Our target is a tetratricopeptide repeat protein from Nitrospira sp., or possibly one domain of it: MTIKNGDAPDNISCVNRLTIQDCLERLRQLTDTLALCPTDIITRCELAALLERLGQHEEALANWNAALSSQPNNLMAREGSARCRQWMGRSLQFPS

Our starting binder is a nanobody: QVQLQESGGGLVQAGGSLRLSCAASGTISNALLMGWYRQAPGKERELVASILGRSITDYADSVKGRFTISRDNAKNTVYLQMNSLKPEDTAVYYCAVLLRVLDLRRPGGWYWGQGTQVTVSS

Computed backbone of the complex, before any changes:
């Protein structure tokens, strides 16, 4: 199957390695759920936490803040938002 | 929005080495996924090596121990060091980038280079 510009590759899962394949599959599952149920706080926080573990702090922050838009007193999302803001401050001082 | 340009391909004898470079016109230092794919004539495009997030790497079984993916965020460039090349490595090699998880669900969310030919003679 020829892959055109902009399309997802058909064979991305052909290697039997758990870390990347598992993470991409989980990321797709979480985003599919949120497309149907954008205010699912549990799913939103799981996506934010996974992105944070992967070092995607900007996208993680956006998802922690989306959880706070739905549930402003959610302690996990408040803590996640604070961690991501702190990390992004350090990253700006020490470019990767 | 991001354009990818591969370089470093060419003709090399078996056992030799090449280093592919993928220079990006936009910032890819925080990309969710960066990788190298290859497509031999009459074959499907296959993943060769990838970086997920900041540092998680994986390789196709056929290239483990011979190929190394790396990146230089200051130069906005992803590399593939290819050692101990075999005729079976002959293919067009493509750089691919997925910037954000939001883009996973979009048909046009992946950025691809035009490819660079690698030919390994026996």
């Amino acid at each position: 199957m020829t892959i055109k510009n902009g399309d997802a590759p058909d064979n991305i899962s052909c290697v039997n390695r758990l870390t990347i394949q598992d993470c991409l599959e989980r990321l797709r599952q979480l985003t599919d759920t949120l497309a149907l149920c954008p205010t699912d706080i549990i799913t939103r926080c799981e996506l934010a936490a996974l992105l944070e573990r992967l070092g995607q702090h900007e996208e993680a922050l956006a998802n922690w803040n989306a959880a706070l838009s739905s549930q402003p007193n959610n302690l996990m999302a408040r803590e996640g938002s604070a961690r991501c803001r702190q990390w992004m401050g350090r990253s700006l001082q020490f470019p990767s | 929005q991001v354009q990818l340009q591969e370089s470093g391909g060419g003709l090399v004898q078996a056992g030799g080495s090449l280093r592919l470079s993928c220079a990006a016109s936009g910032t890819i230092s925080n990309a969710l996924l960066m990788g190298w794919y290859r497509q031999a004539p009459g074959k499907e495009r296959e993943l060769v090596a990838s970086i997920l997030g900041r540092s998680i790497t994986d390789y196709a079984d056929s290239v483990k121990g011979r190929f190394t993916i790396s990146r230089d965020n200051a130069k906005n460039t992803v590399y593939l060091q290819m050692n101990s090349l075999k005729p079976e490595d002959t293919a067009v090699y493509y750089c691919a980038v997925l910037l954000r998880v939001l883009d996973l669900r979009r048909p046009g969310g992946w950025y691809w280079g035009q490819g660079t030919q690698v030919t390994v003679s026996s």

The site is mostly helical. It offers a hydrophobic patch, including target I20, C23, L27, L51 and L54, bordered by polar residues such as D32, Q56 and E59. Numbering runs sequentially along each chain and follows no antibody scheme.

Every structure and every effect on binding you will meet here is computed, with no laboratory measurement behind it. We compare each variant with the best design so far, the reference.

## Variant 1: L104N

Following L104N, in CDR3, predicted affinity decreases. The leucine lies against target L27, whereas the asparagine meets target P38 with the nanobody docked differently. A polar amide is probably a poor partner for the hydrophobic patch.

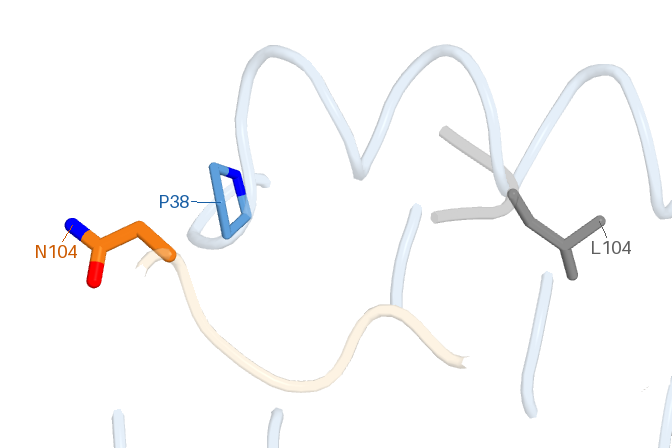
L104N near target P38, with the old binder laid onto the new pose, the old side chain gray, the new one orange and target residues blue. Dashes in these pictures mark polar contacts in a single prediction; the discussion ignores those that don't recur across predictions.

## Variant 2: A31F

The predicted effect of A31F, in CDR1, is detrimental. The alanine's backbone hydrogen-bonds to target Q56. Phenylalanine finds no lasting contact and the binding mode changes, which suggests that the ring is hard to accommodate.

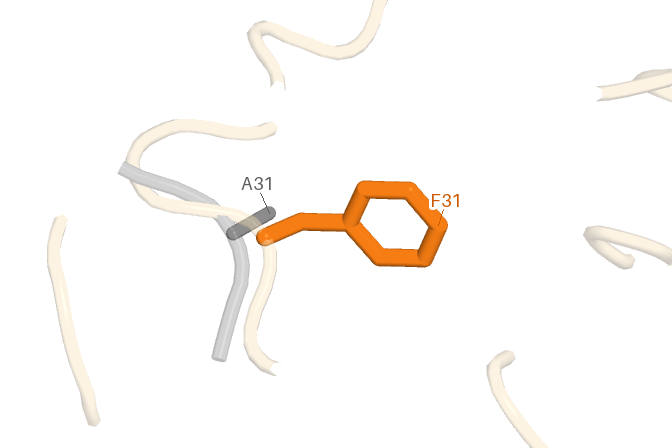
A31F, with the old binder laid onto the new pose and no target residue close enough to draw.

## Variant 3: V101G

Set V101G against the reference, and its modelled binding is far inferior. This CDR3 valine nestles among target L27, L47, L51 and E59, and its backbone hydrogen-bonds to E59. With glycine, the nanobody cannot be placed reliably, plausibly because it loses a hydrophobic anchor and the loop becomes floppier.

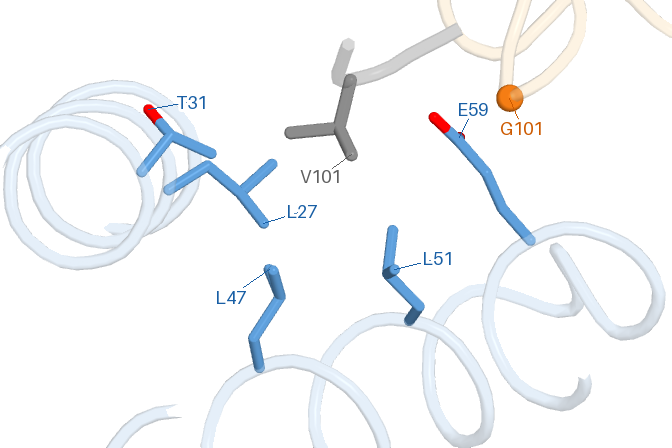
V101G laid onto the earlier pose, with target L27, T31, L47, L51 and E59.

## Variant 4: L102I

Next door, with L102I, predicted affinity is maintained. Both residues hydrogen-bond to target E59 through the backbone, which may be why the branching matters little. Binder R54 picks up a contact with target W87, but the reference stays as it is.

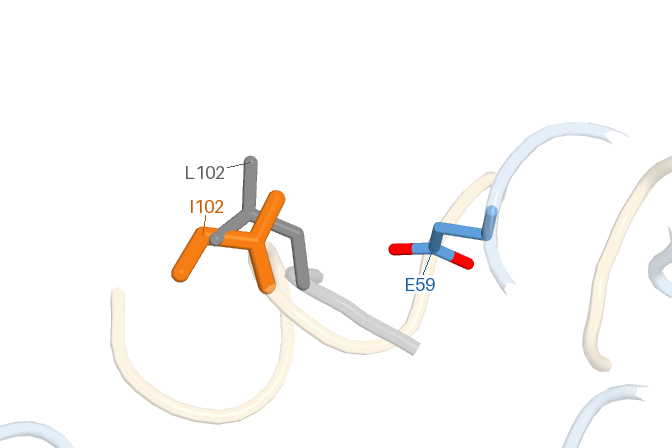
L102I beside target E59.

## Variant 5: I56M

In CDR2, the computed effect of I56M is beneficial. Isoleucine touches target T19 and I20, and methionine reaches L18 and C23 as well, so the longer, flexible chain seems to fit this end of the patch better. The pose also shifts: binder L33 meets target L24, and binder L102 loses its bond to target E59. We carry I56M forward.

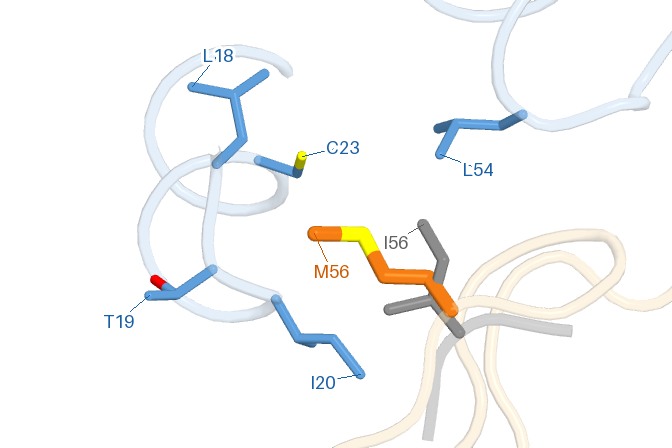
I56M with target L18, T19, I20, C23 and L54.

## Variant 6: L99P

Against our new reference, L99P in CDR3 is predicted to be far inferior. The leucine only grazes target Q56, yet the proline variant has no dependable docking. So small a contact hardly explains that. Proline restricts the backbone and lacks an amide hydrogen, so it may distort the loop.

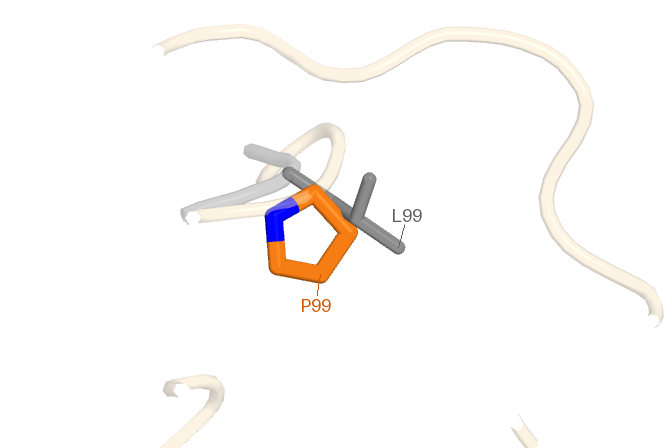
L99P laid onto the earlier pose, with no target residue close enough to draw.

## Variant 7: D58L

With D58L, in CDR2, expected affinity falls. Aspartate rests against target I20. Leucine keeps that contact and adds target Q21, while binder R105 gains packing against target D32. These contacts don't explain the loss, and they remind us that touching more need not help.

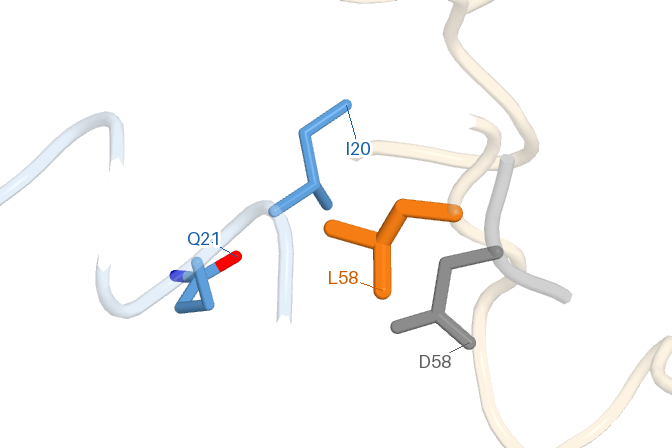
D58L beside target I20 and Q21.

## Variant 8: L32Y

The modelled effect of L32Y, in CDR1, is strongly detrimental. Leucine sits against target L27 and Q56, but with tyrosine no trustworthy complex emerges. The likely reading is that this space cannot take a large ring with a polar tip.

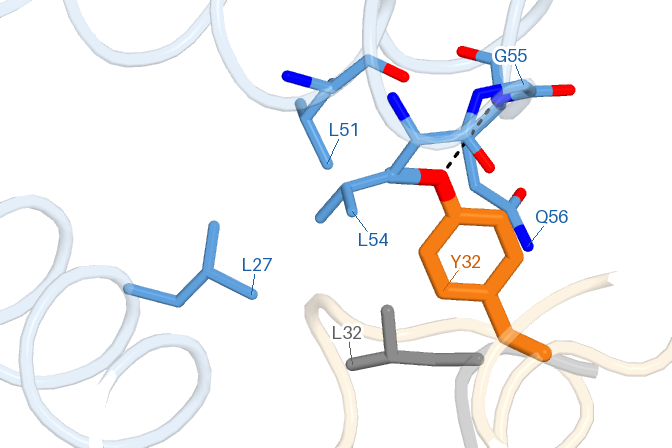
L32Y with target L27, L51, L54, G55 and Q56.

## Variant 9: N30I

Compare N30I, also in CDR1, with the reference, and predicted binding is indistinguishable. The hydrogen bond to target Q56 comes from the backbone and survives the swap. Bonds also form from binder S29 to target E58 and from binder L102 to target E59, without evident benefit. We keep asparagine.

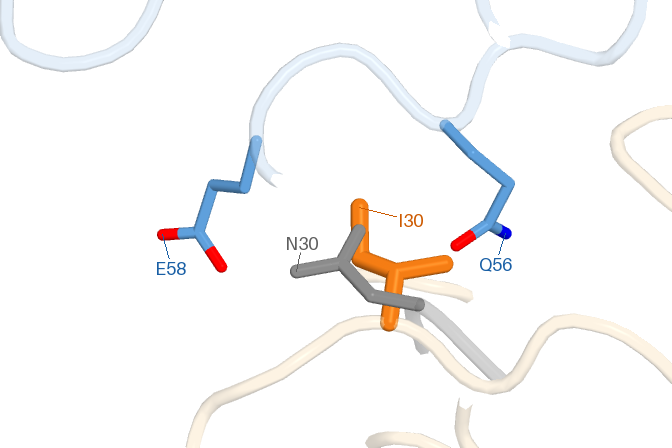
N30I near target Q56 and E58.

## Variant 10: G53N

Following G53N, in CDR2, computed affinity decreases. Glycine just brushes target L54 and Q56, while asparagine presses against target L54 and G55 and hydrogen-bonds to Q56. But its neighbour, binder R54, loses both its backbone bond to target L54 and its contact with G55. That cost appears to outweigh the gain.

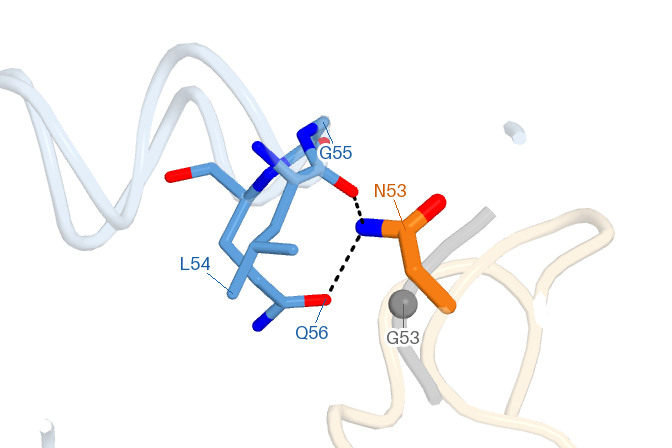
G53N with target L54, G55 and Q56.

## Variant 11: R105F

The expected effect of R105F, in CDR3, is severely detrimental. Arginine lies against target T31 and forms a salt bridge with D32. Phenylalanine touches target R28 instead, and although binder L102 regains its bond to target E59, the charge pair is gone. That is probably much of the damage.

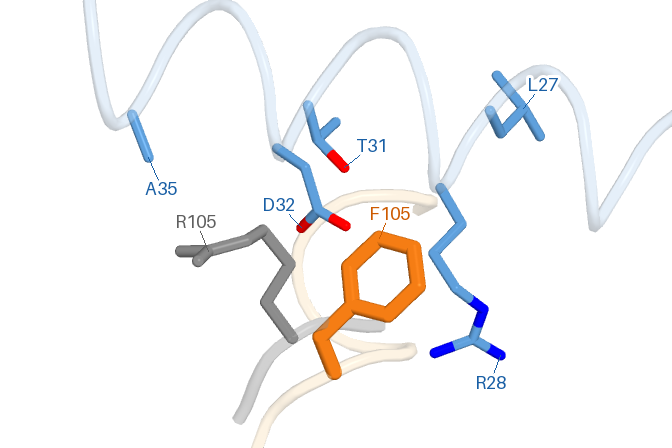
R105F with target L27, R28, T31, D32 and A35.

## Variant 12: G53K

Set beside the reference, G53K is inferior in predicted binding. Where glycine hardly makes contact, lysine hydrogen-bonds to target Q56 and the backbone of G55. Some contacts appear elsewhere, but binder L32 leaves target L27, and binder L52 leaves target C23 and L54. As with asparagine, a side chain here seems to win polar contacts at its neighbours' expense.

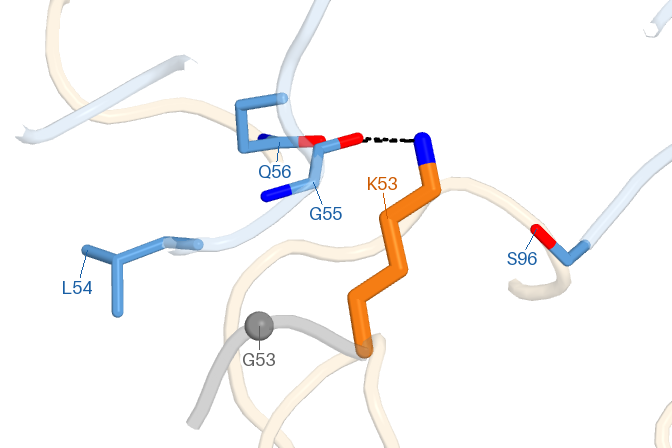
G53K with target L54, G55, Q56 and S96.

## Variant 13: S50G

With S50G, in CDR2, predicted affinity increases. Serine and glycine both only skim target I20, so we look nearby. Binder L33 moves from target L24 to I20, the binder's framework L47 joins it there, and binder D58 meets target T19. Removing the side chain may let these residues close around target I20. S50G joins I56M in the reference.

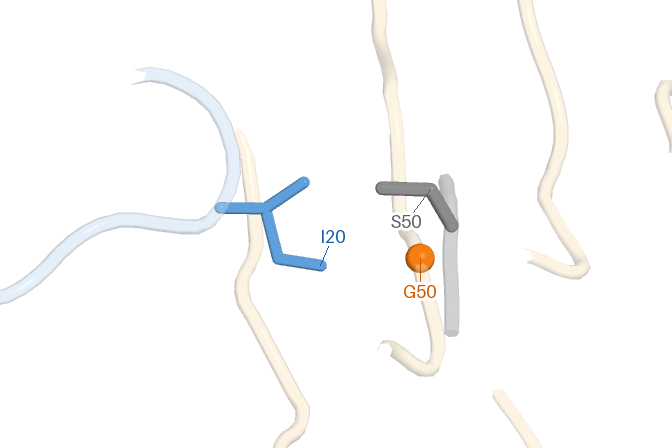
S50G beside target I20.

## Variant 14: S55R

The modelled effect of S55R, again in CDR2, is beneficial. Serine has no consistent partner. Arginine lies along target L54 and G55, hydrogen-bonds to the backbone of target E52, and pairs backbone to backbone with L54. Its reach and hydrogen-bond donors plausibly suit this helix end.

Meanwhile, binder R54 gains a salt bridge with target E58, binder M56 reaches target L54, and binder L102 meets target T31. We carry S55R forward too.

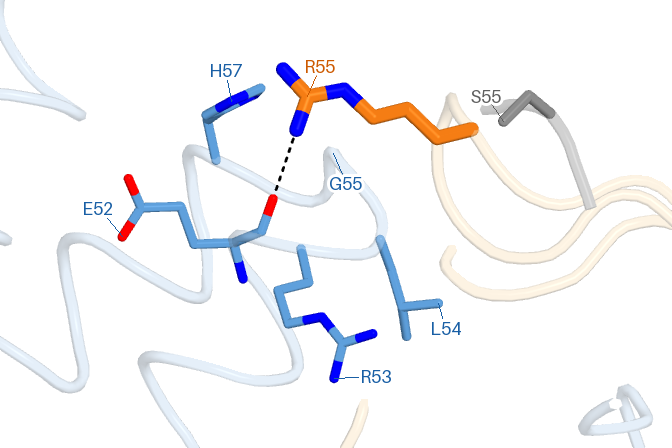
S55R with target E52, R53, L54, G55 and H57.

## Variant 15: R55D

Against that reference, the computed binding of R55D is inferior. Aspartate holds none of the arginine's contacts with target E52, L54 and G55, and binder R54 loses its links to target E58, W87 and the G55 backbone. A short, negative side chain cannot donate hydrogen bonds to backbone carbonyls, which may be the trouble.

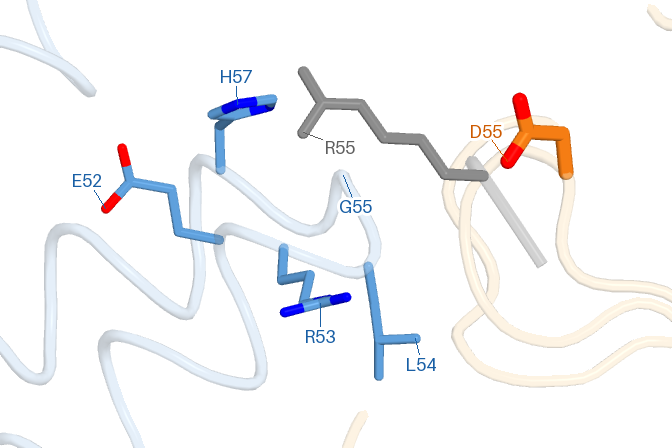
R55D with target E52, R53, L54, G55 and H57.

## Variant 16: L104D

Following L104D, predicted affinity drops sharply. By now this CDR3 leucine rests on target L24, L27 and R28. Aspartate keeps no stable contact, the pose shifts, and binder L32 and L33 slip off target L27 and I20, respectively. Together with the asparagine result, this suggests that the position needs a hydrophobic side chain.

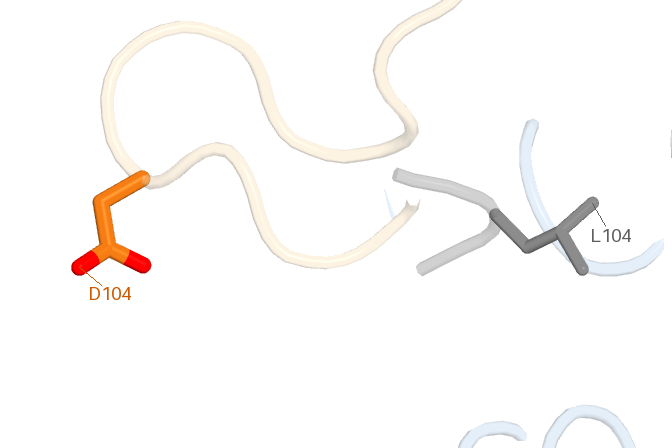
L104D, with the old binder laid onto the new pose and no target residue close enough to draw.

## Variant 17: M56L

For M56L, in CDR2, no effect on affinity is expected. Leucine keeps methionine's contacts with target I20, C23 and L54 and gives up T19. Both reach target C23, as the original isoleucine did not, which may be what counts. Methionine stays.

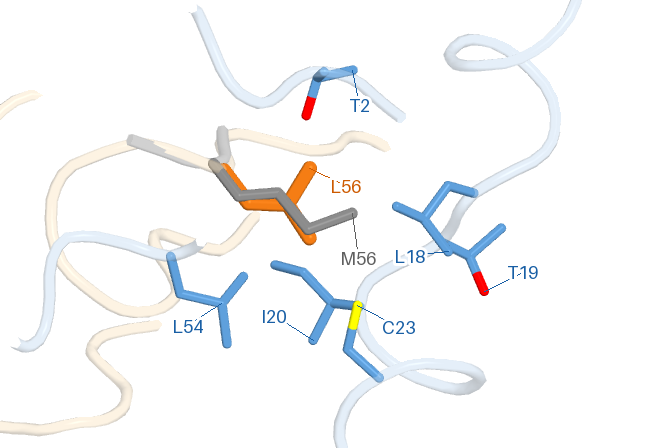
M56L with target T2, L18, T19, I20, C23 and L54.

## The design and its target

Our best design is S50G + S55R + I56M, with all its edits in CDR2. It is predicted to bind far better than the start, through a confidently modelled interface.

Here is its sequence: QVQLQESGGGLVQAGGSLRLSCAASGTISNALLMGWYRQAPGKERELVAGILGRRMTDYADSVKGRFTISRDNAKNTVYLQMNSLKPEDTAVYYCAVLLRVLDLRRPGGWYWGQGTQVTVSS

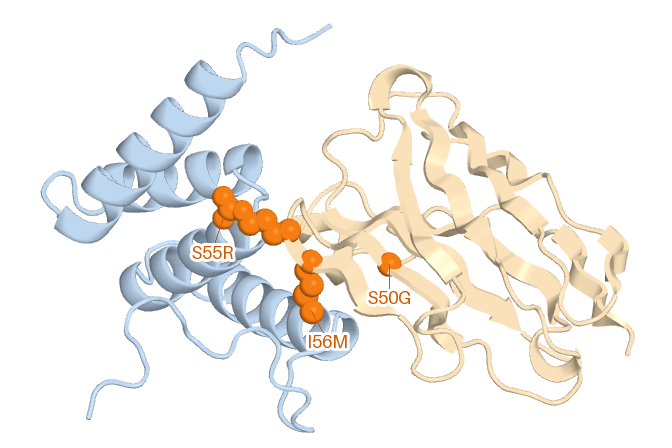
The whole final complex, with the target pale blue, the binder pale orange and the side chains that differ from the start as orange spheres.

So what does this target want? The predictions favor aliphatic side chains over its hydrophobic patch: binder L32, V101 and L104 around target L27, and methionine or leucine at binder position 56, alongside L52, against target I20, C23 and L54. At the edges they favor arginine, at binder position 105 to pair with target D32 and at 55 to reach the target backbone at E52. They also favor glycine at binder positions 50 and 53, apparently to leave the neighbours room.

Binder positions 30 and 102 each tolerate isoleucine. What the predictions advise against in the binder is an aromatic ring at 31, 32 or 105, proline at 99, glycine at 101, a polar or acidic residue at 104, aspartate at 55 and leucine at 58. Above all, they favor keeping the hydrophobic patch covered and adding polar contacts only where the neighbouring residues can keep their hold.